The target is an anti-sigma factor antagonist from Chloroflexota.

Target sequence: MEHTTRQSDQVTVVELSGEIDVSCAPQLKDLLLGLLDEGKNQLLVDLGNVSFMDSTALGIFANAFKRAQRAGGDIKFANPREELRRVFSITQTDKIFSIFDSVDEGLSSFQ

Starting nanobody, numbered sequentially along the chain: EVQLVESGGGLVQAGGSLRLSCVASGITDTDGYRAWYRQPPGNERDWVATILDKRTAYADSVKGRFTVSRDNAKNTLYLQMNSLEPEDTATYYCWDLQHDIWGQGTLVTVSS

This is the structural model for those sequences.
């Protein structure tokens, strides 16, 4: 898994790429919790370059989501490929997470 | 070992209520993403309800009748089922997203 981060106003955009599975779990957890520990609790995860994601990855996102919410923030997702849309649908995590077609729509949602 | 164990199923008349429990062991994230599913006889498992921390979501067929909740101190997930209908007859399973693990299920039979 590769990642970059940038600020857009109060929102931290986290661009992820590659496959996100159990082998990436420590890295993903450290990335998300590190941002939250720095007080960056409004996160938009750009999934445009993510080719695979499993239940372990979703569980890590769910845990970080709880922490962000408790700190008055949120974690939202943008730009998932069709395969990842199916993962959100099959797991019903799309009933809890906010998922946007584009980064711009995701950014607008934090207003 | 990570385990989920459902209980509280049984026979109930239409219009009645039941409360199901799902006790987790070996899971330290007691407020993580968990869900209830059900499998009607001869059919596929269908999603019923989801909880993550304090957020909940429900299948349209159970909205207003079922409530998912949890007791984090007991690591226990609940499903309160009110106004039960014969169509609610199924084996009910709990599921933990992060570990991708299911319980063995508890049978609910709703008679008319």

All structures and binding outcomes here are computational predictions, and none has been measured.

## Mutant 1: position 33

Q: The starting nanobody is the first reference. What does p.Tyr33Asn, in its CDR1, do?

A: The mutant scores far below the reference. Tyr33 hydrogen-bonds to the backbone of target Thr91 and Gln92 and rests against Thr93. With asparagine, the binder cannot be placed reliably, so a small polar side chain may be a poor substitute for the ring.

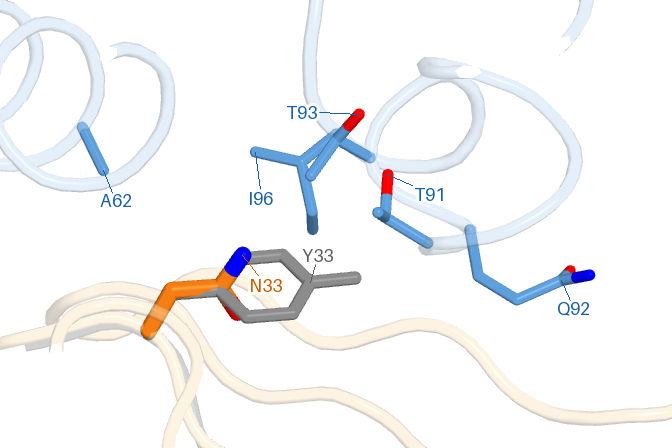
Binder p.Tyr33Asn laid onto the reference pose, with the old side chain gray, the new one orange, and target residues, including Thr91, Gln92 and Thr93, blue. Throughout, dashed lines are the polar contacts of just the one model drawn; the text follows the consensus of the predictions, so the two can differ.

## Mutant 2: position 31

Q: How does p.Asp31Tyr, also in CDR1, fare?

A: It ranks lower than the reference. Asp31 forms salt bridges with target Lys66 and Arg70. Tyrosine lies against both residues but has no negative charge to pair with them, which probably accounts for the drop.

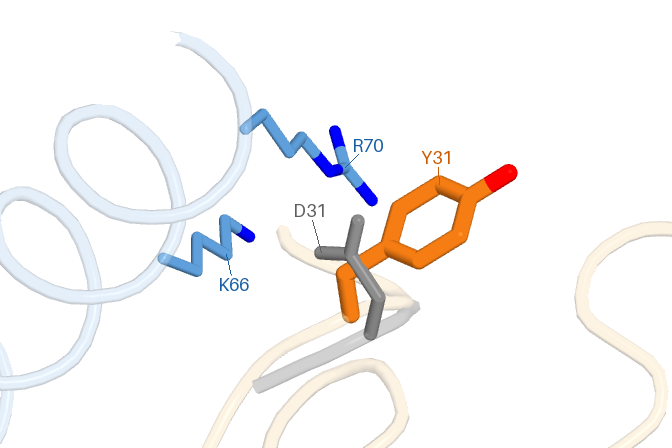
Binder p.Asp31Tyr beside target Lys66 and Arg70.

## Mutant 3: positions 97 and 100

Q: What follows from p.Leu97Asp + p.Asp100Phe in CDR3?

A: The pair ranks far lower. Leu97 nestles among target Ser55, Leu58, Gly59 and Thr91, with its backbone hydrogen-bonded to Ser55, which binder Asp100 only grazes. The mutant yields no dependable binding arrangement. Burying a charge in leucine's place is a plausible cause, but the substitutions are not tested separately.

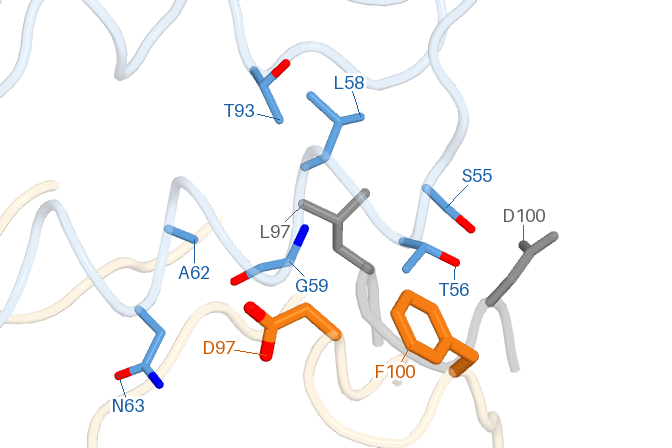
Binder p.Leu97Asp + p.Asp100Phe near target Ser55, Leu58 and Gly59.

## Mutant 4: position 31

Q: Where does p.Asp31His place the design?

A: Below the reference. Histidine keeps this CDR1 position against target Lys66, but the salt bridges to Lys66 and Arg70 disappear. As with tyrosine, contact alone seems unable to replace an acidic group facing this basic patch.

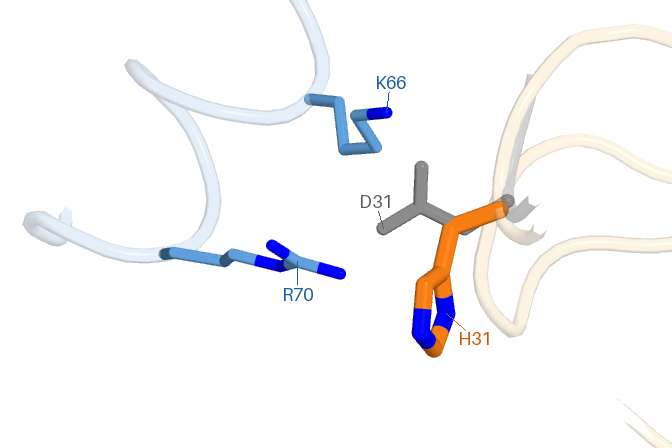
Binder p.Asp31His with target Lys66 and Arg70.

## Mutant 5: position 95

Q: What is the effect of p.Trp95Gly in CDR3?

A: This mutant scores far below the reference. Tryptophan presses against target Thr91, whereas glycine makes no lasting contact with the target. Removing the large ring probably leaves a gap and may also loosen the loop.

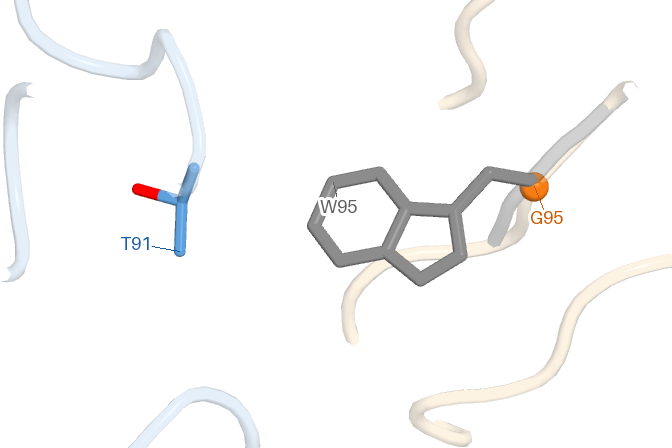
Binder p.Trp95Gly next to target Thr91.

## Mutant 6: position 52

Q: How does p.Leu52Phe, in CDR2, compare with the reference?

A: It ranks lower. Phenylalanine meets the same target residues as leucine: Ala62, Phe65, Lys66 and Ile96. Binder Tyr37 even gains a hydrogen bond to the backbone of target Ile90. The contacts do not explain the decline, though the rigid ring may fit less comfortably.

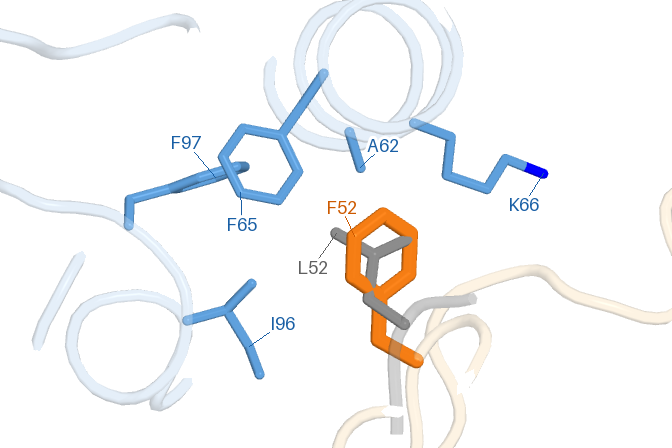
Binder p.Leu52Phe among target Ala62, Phe65, Lys66 and Ile96.

## Mutant 7: positions 55 and 97

Q: What happens with p.Arg55Lys + p.Leu97Phe, spanning CDR2 and CDR3?

A: The design ranks far lower. Like arginine, Lys55 lies against target Phe65 and Ile96, but its hydrogen bond goes to the Ile96 backbone instead of Gln69. Phe97 keeps leucine's neighbours yet loses the backbone hydrogen bond to target Ser55. Binder Trp95 and Gln98 also lose their contacts with target Thr91 and Gly59, respectively. The bulkier ring may displace CDR3, although either substitution could contribute.

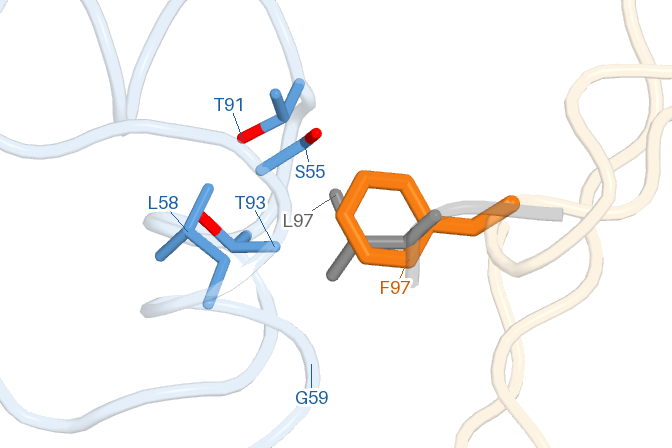
Binder p.Leu97Phe with target Ser55, Leu58, Gly59 and Thr91.

## Mutant 8: position 95

Q: What does p.Trp95Leu do in CDR3?

A: The mutant scores below the reference. Leucine does not maintain tryptophan's contact with target Thr91, and a new hydrogen bond from binder Asp100 to target Ser55 does not make up the difference. The loss is milder than with glycine, suggesting that hydrophobic bulk matters here.

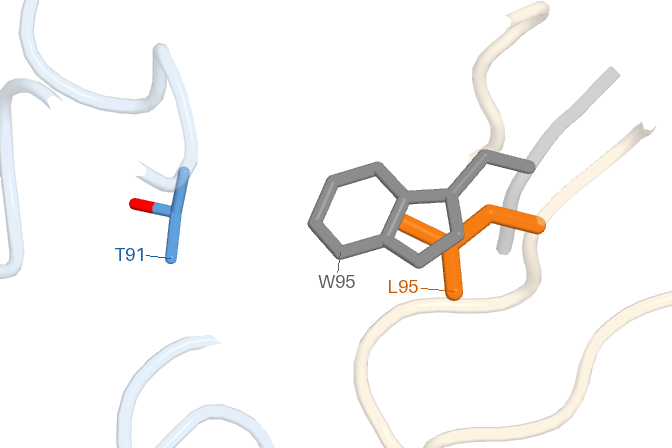
Binder p.Trp95Leu beside target Thr91.

## Mutant 9: position 52

Q: How does the design respond to p.Leu52Met in CDR2?

A: It scores far below the reference. Methionine retains leucine's contacts with target Ala62, Phe65 and Ile96 but not Lys66, a small change that hardly explains so large a fall. Together with the phenylalanine result, this suggests that the site prefers leucine's compact, branched shape.

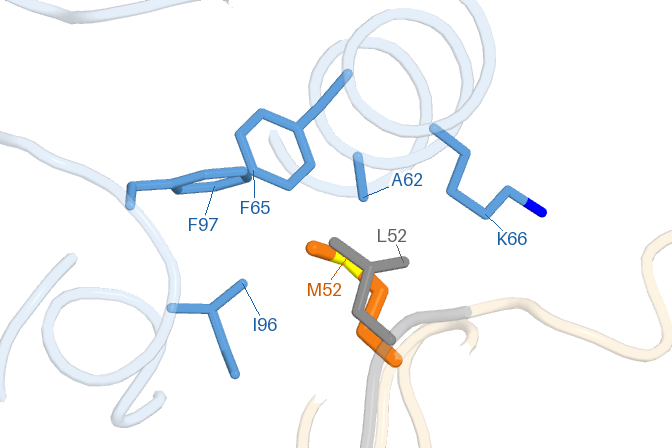
Binder p.Leu52Met among target Ala62, Phe65, Lys66 and Ile96.

## Mutant 10: positions 33 and 57

Q: Where does p.Tyr33Arg + p.Ala57Val, in CDR1 and CDR2, rank?

A: Far lower than the reference. Tyr33 engages the target from Thr91 to Thr93, and Ala57 touches target Lys95, but the mutant has no trustworthy modelled complex to compare. Arginine, like asparagine, may be too polar for position 33, though valine's share in the result is unknown.

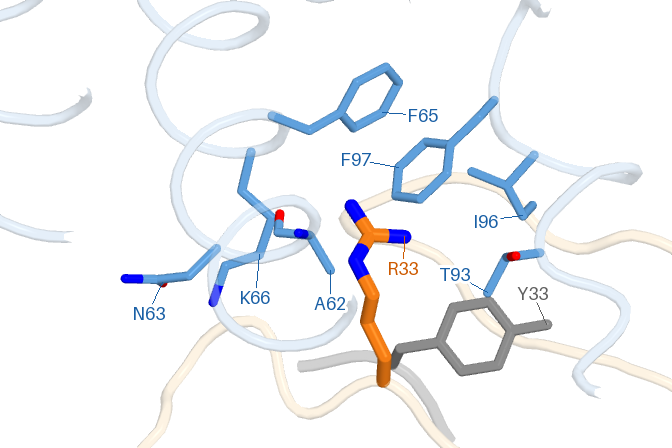
Binder p.Tyr33Arg laid onto the reference pose, near target Ala62, Phe65, Thr93 and Ile96.

## Mutant 11: position 53

Q: What comes of p.Asp53Pro in CDR2?

A: The mutant ranks far lower. Asp53 leans on target Lys66 and forms a salt bridge with Arg70, while with proline the binder's placement becomes uncertain. Proline removes the charge and restricts the backbone, and either effect could be responsible.

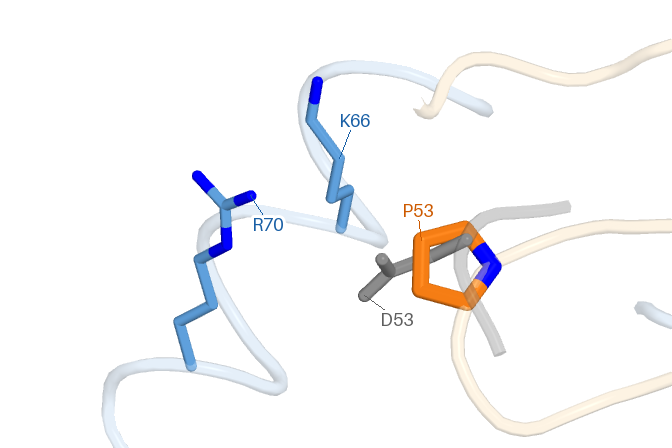
Binder p.Asp53Pro beside target Lys66 and Arg70.

## Mutant 12: position 55

Q: How does p.Arg55Asn, in CDR2, fare?

A: It scores above the reference and takes its place, so Asn55 is carried forward. Asparagine preserves the hydrogen bond to target Gln69 and the contact with Ile96, while giving up Phe65. A shorter, neutral side chain may make that bond at less cost in flexibility, and without bringing positive charge near target Lys66 and Arg70.

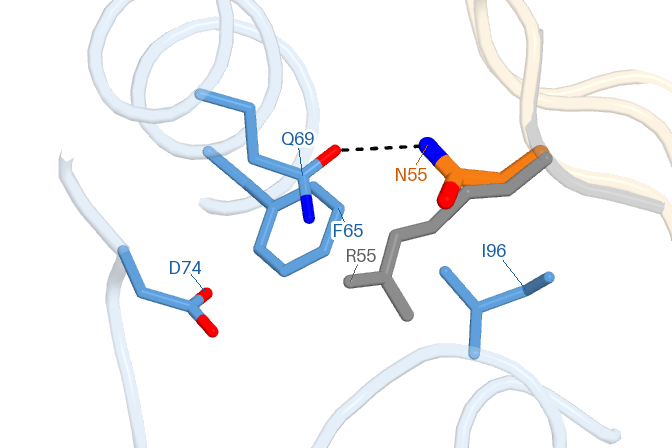
Binder p.Arg55Asn with target Phe65, Gln69 and Ile96.

## Mutant 13: position 33

Q: With Asn55 in place, what does p.Tyr33Leu do in CDR1?

A: The mutant ranks about level with the reference and is not kept. Leucine loses tyrosine's hydrogen bonds to the target backbone and only brushes target Ala62 and Thr93. Binder Leu97 and Asp100 also stop resting against target Ser55. Tyrosine's hydrogen bonds thus appear dispensable, and the contrast with asparagine suggests that nonpolar character matters more.

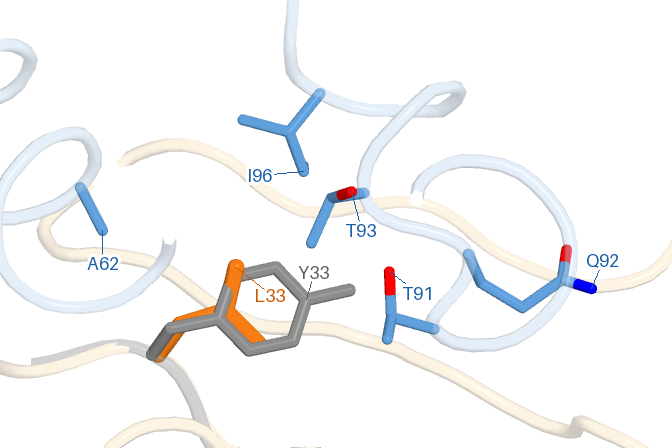
Binder p.Tyr33Leu near target Ala62, Thr91, Gln92 and Thr93.

## Mutant 14: positions 29 and 95

Q: What is the result of p.Asp29Ser + p.Trp95Leu, in CDR1 and CDR3?

A: Together they score below the reference. The salt bridge from Asp29 to target Lys66 gives way to a glancing contact, and Leu95 again fails to hold target Thr91. Since p.Trp95Leu alone also lowers the ranking, the cost of serine, if any, is unclear.

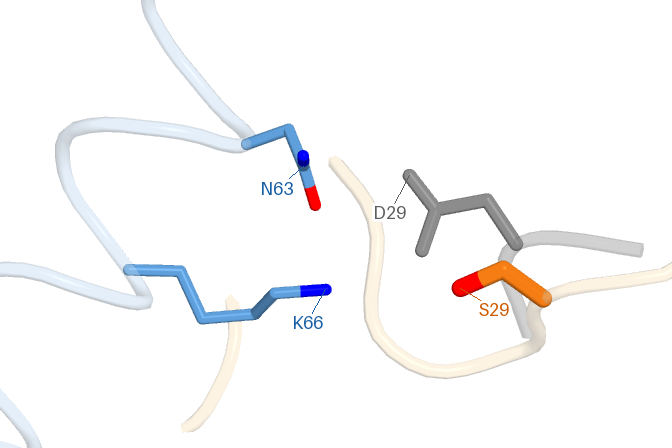
Binder p.Asp29Ser with target Asn63 and Lys66.

## Mutant 15: positions 28 and 100

Q: How does p.Thr28Asp + p.Asp100Asn, in CDR1 and CDR3, compare?

A: It scores about the same, and the reference stays. Neither threonine nor aspartate at position 28 engages the target consistently. Asp100 rests against target Ser55, which asparagine only skims. Both positions seem peripheral enough to tolerate these substitutions.

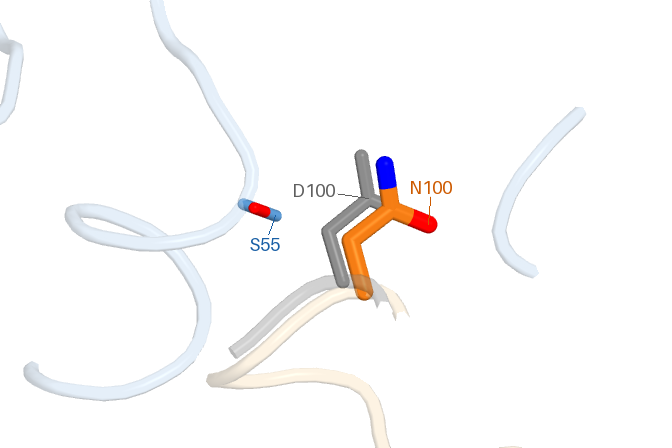
Binder p.Asp100Asn next to target Ser55.

## Mutant 16: positions 33 and 98

Q: What happens with p.Tyr33Phe + p.Gln98Tyr, in CDR1 and CDR3?

A: The mutant ranks higher and becomes the reference. Phe33 gives up the hydrogen bonds to the target backbone but keeps contact with target Thr93 and adds Ile96. Tyr98 covers target Gly59, as glutamine does, and also reaches Thr56. Broader nonpolar contact plausibly helps, but neither substitution can be credited alone.

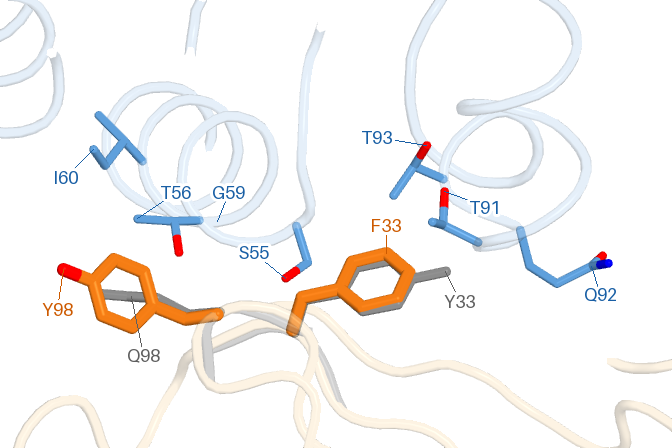
Binder p.Tyr33Phe + p.Gln98Tyr with target Thr56, Gly59, Thr91, Gln92 and Thr93.

## The final design

The best design carries p.Tyr33Phe + p.Arg55Asn + p.Gln98Tyr. It ranks far higher than the starting nanobody, and its interface is predicted with confidence.

Final sequence: EVQLVESGGGLVQAGGSLRLSCVASGITDTDGFRAWYRQPPGNERDWVATILDKNTAYADSVKGRFTVSRDNAKNTLYLQMNSLEPEDTATYYCWDLYHDIWGQGTLVTVSS

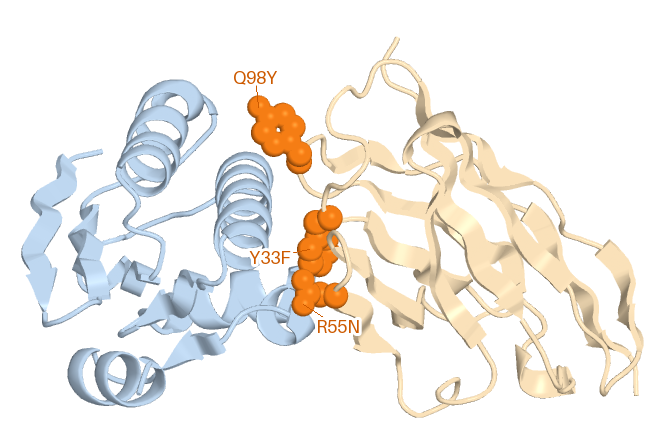
The whole final complex, with the target pale blue, the binder pale orange, and side chains that differ from the start as orange spheres.

## What this target wants from a binder

The predictions favor acidic side chains facing target Lys66 and Arg70, supplied by binder Asp29, Asp31 and Asp53, with the clearest evidence for Asp31. They also favor closely fitted hydrophobic residues: Leu52 against target Ala62, Phe65 and Ile96, Trp95 against target Thr91, and Leu97 beside target Leu58 and Gly59, its backbone bonded to Ser55.

Binder position 33 appears to need a nonpolar or aromatic side chain, with no hydroxyl required, and Phe33 with Tyr98 is favored as a pair. At position 55, short, neutral asparagine is preferred to arginine as a partner for target Gln69.

The predictions argue against removing the charge at binder position 31, shrinking Trp95, replacing Leu52 with phenylalanine or methionine, and placing asparagine at 33 or proline at 53. Arginine at 33 and aspartate or phenylalanine at 97 also look unfavorable, although each is tested only alongside another substitution.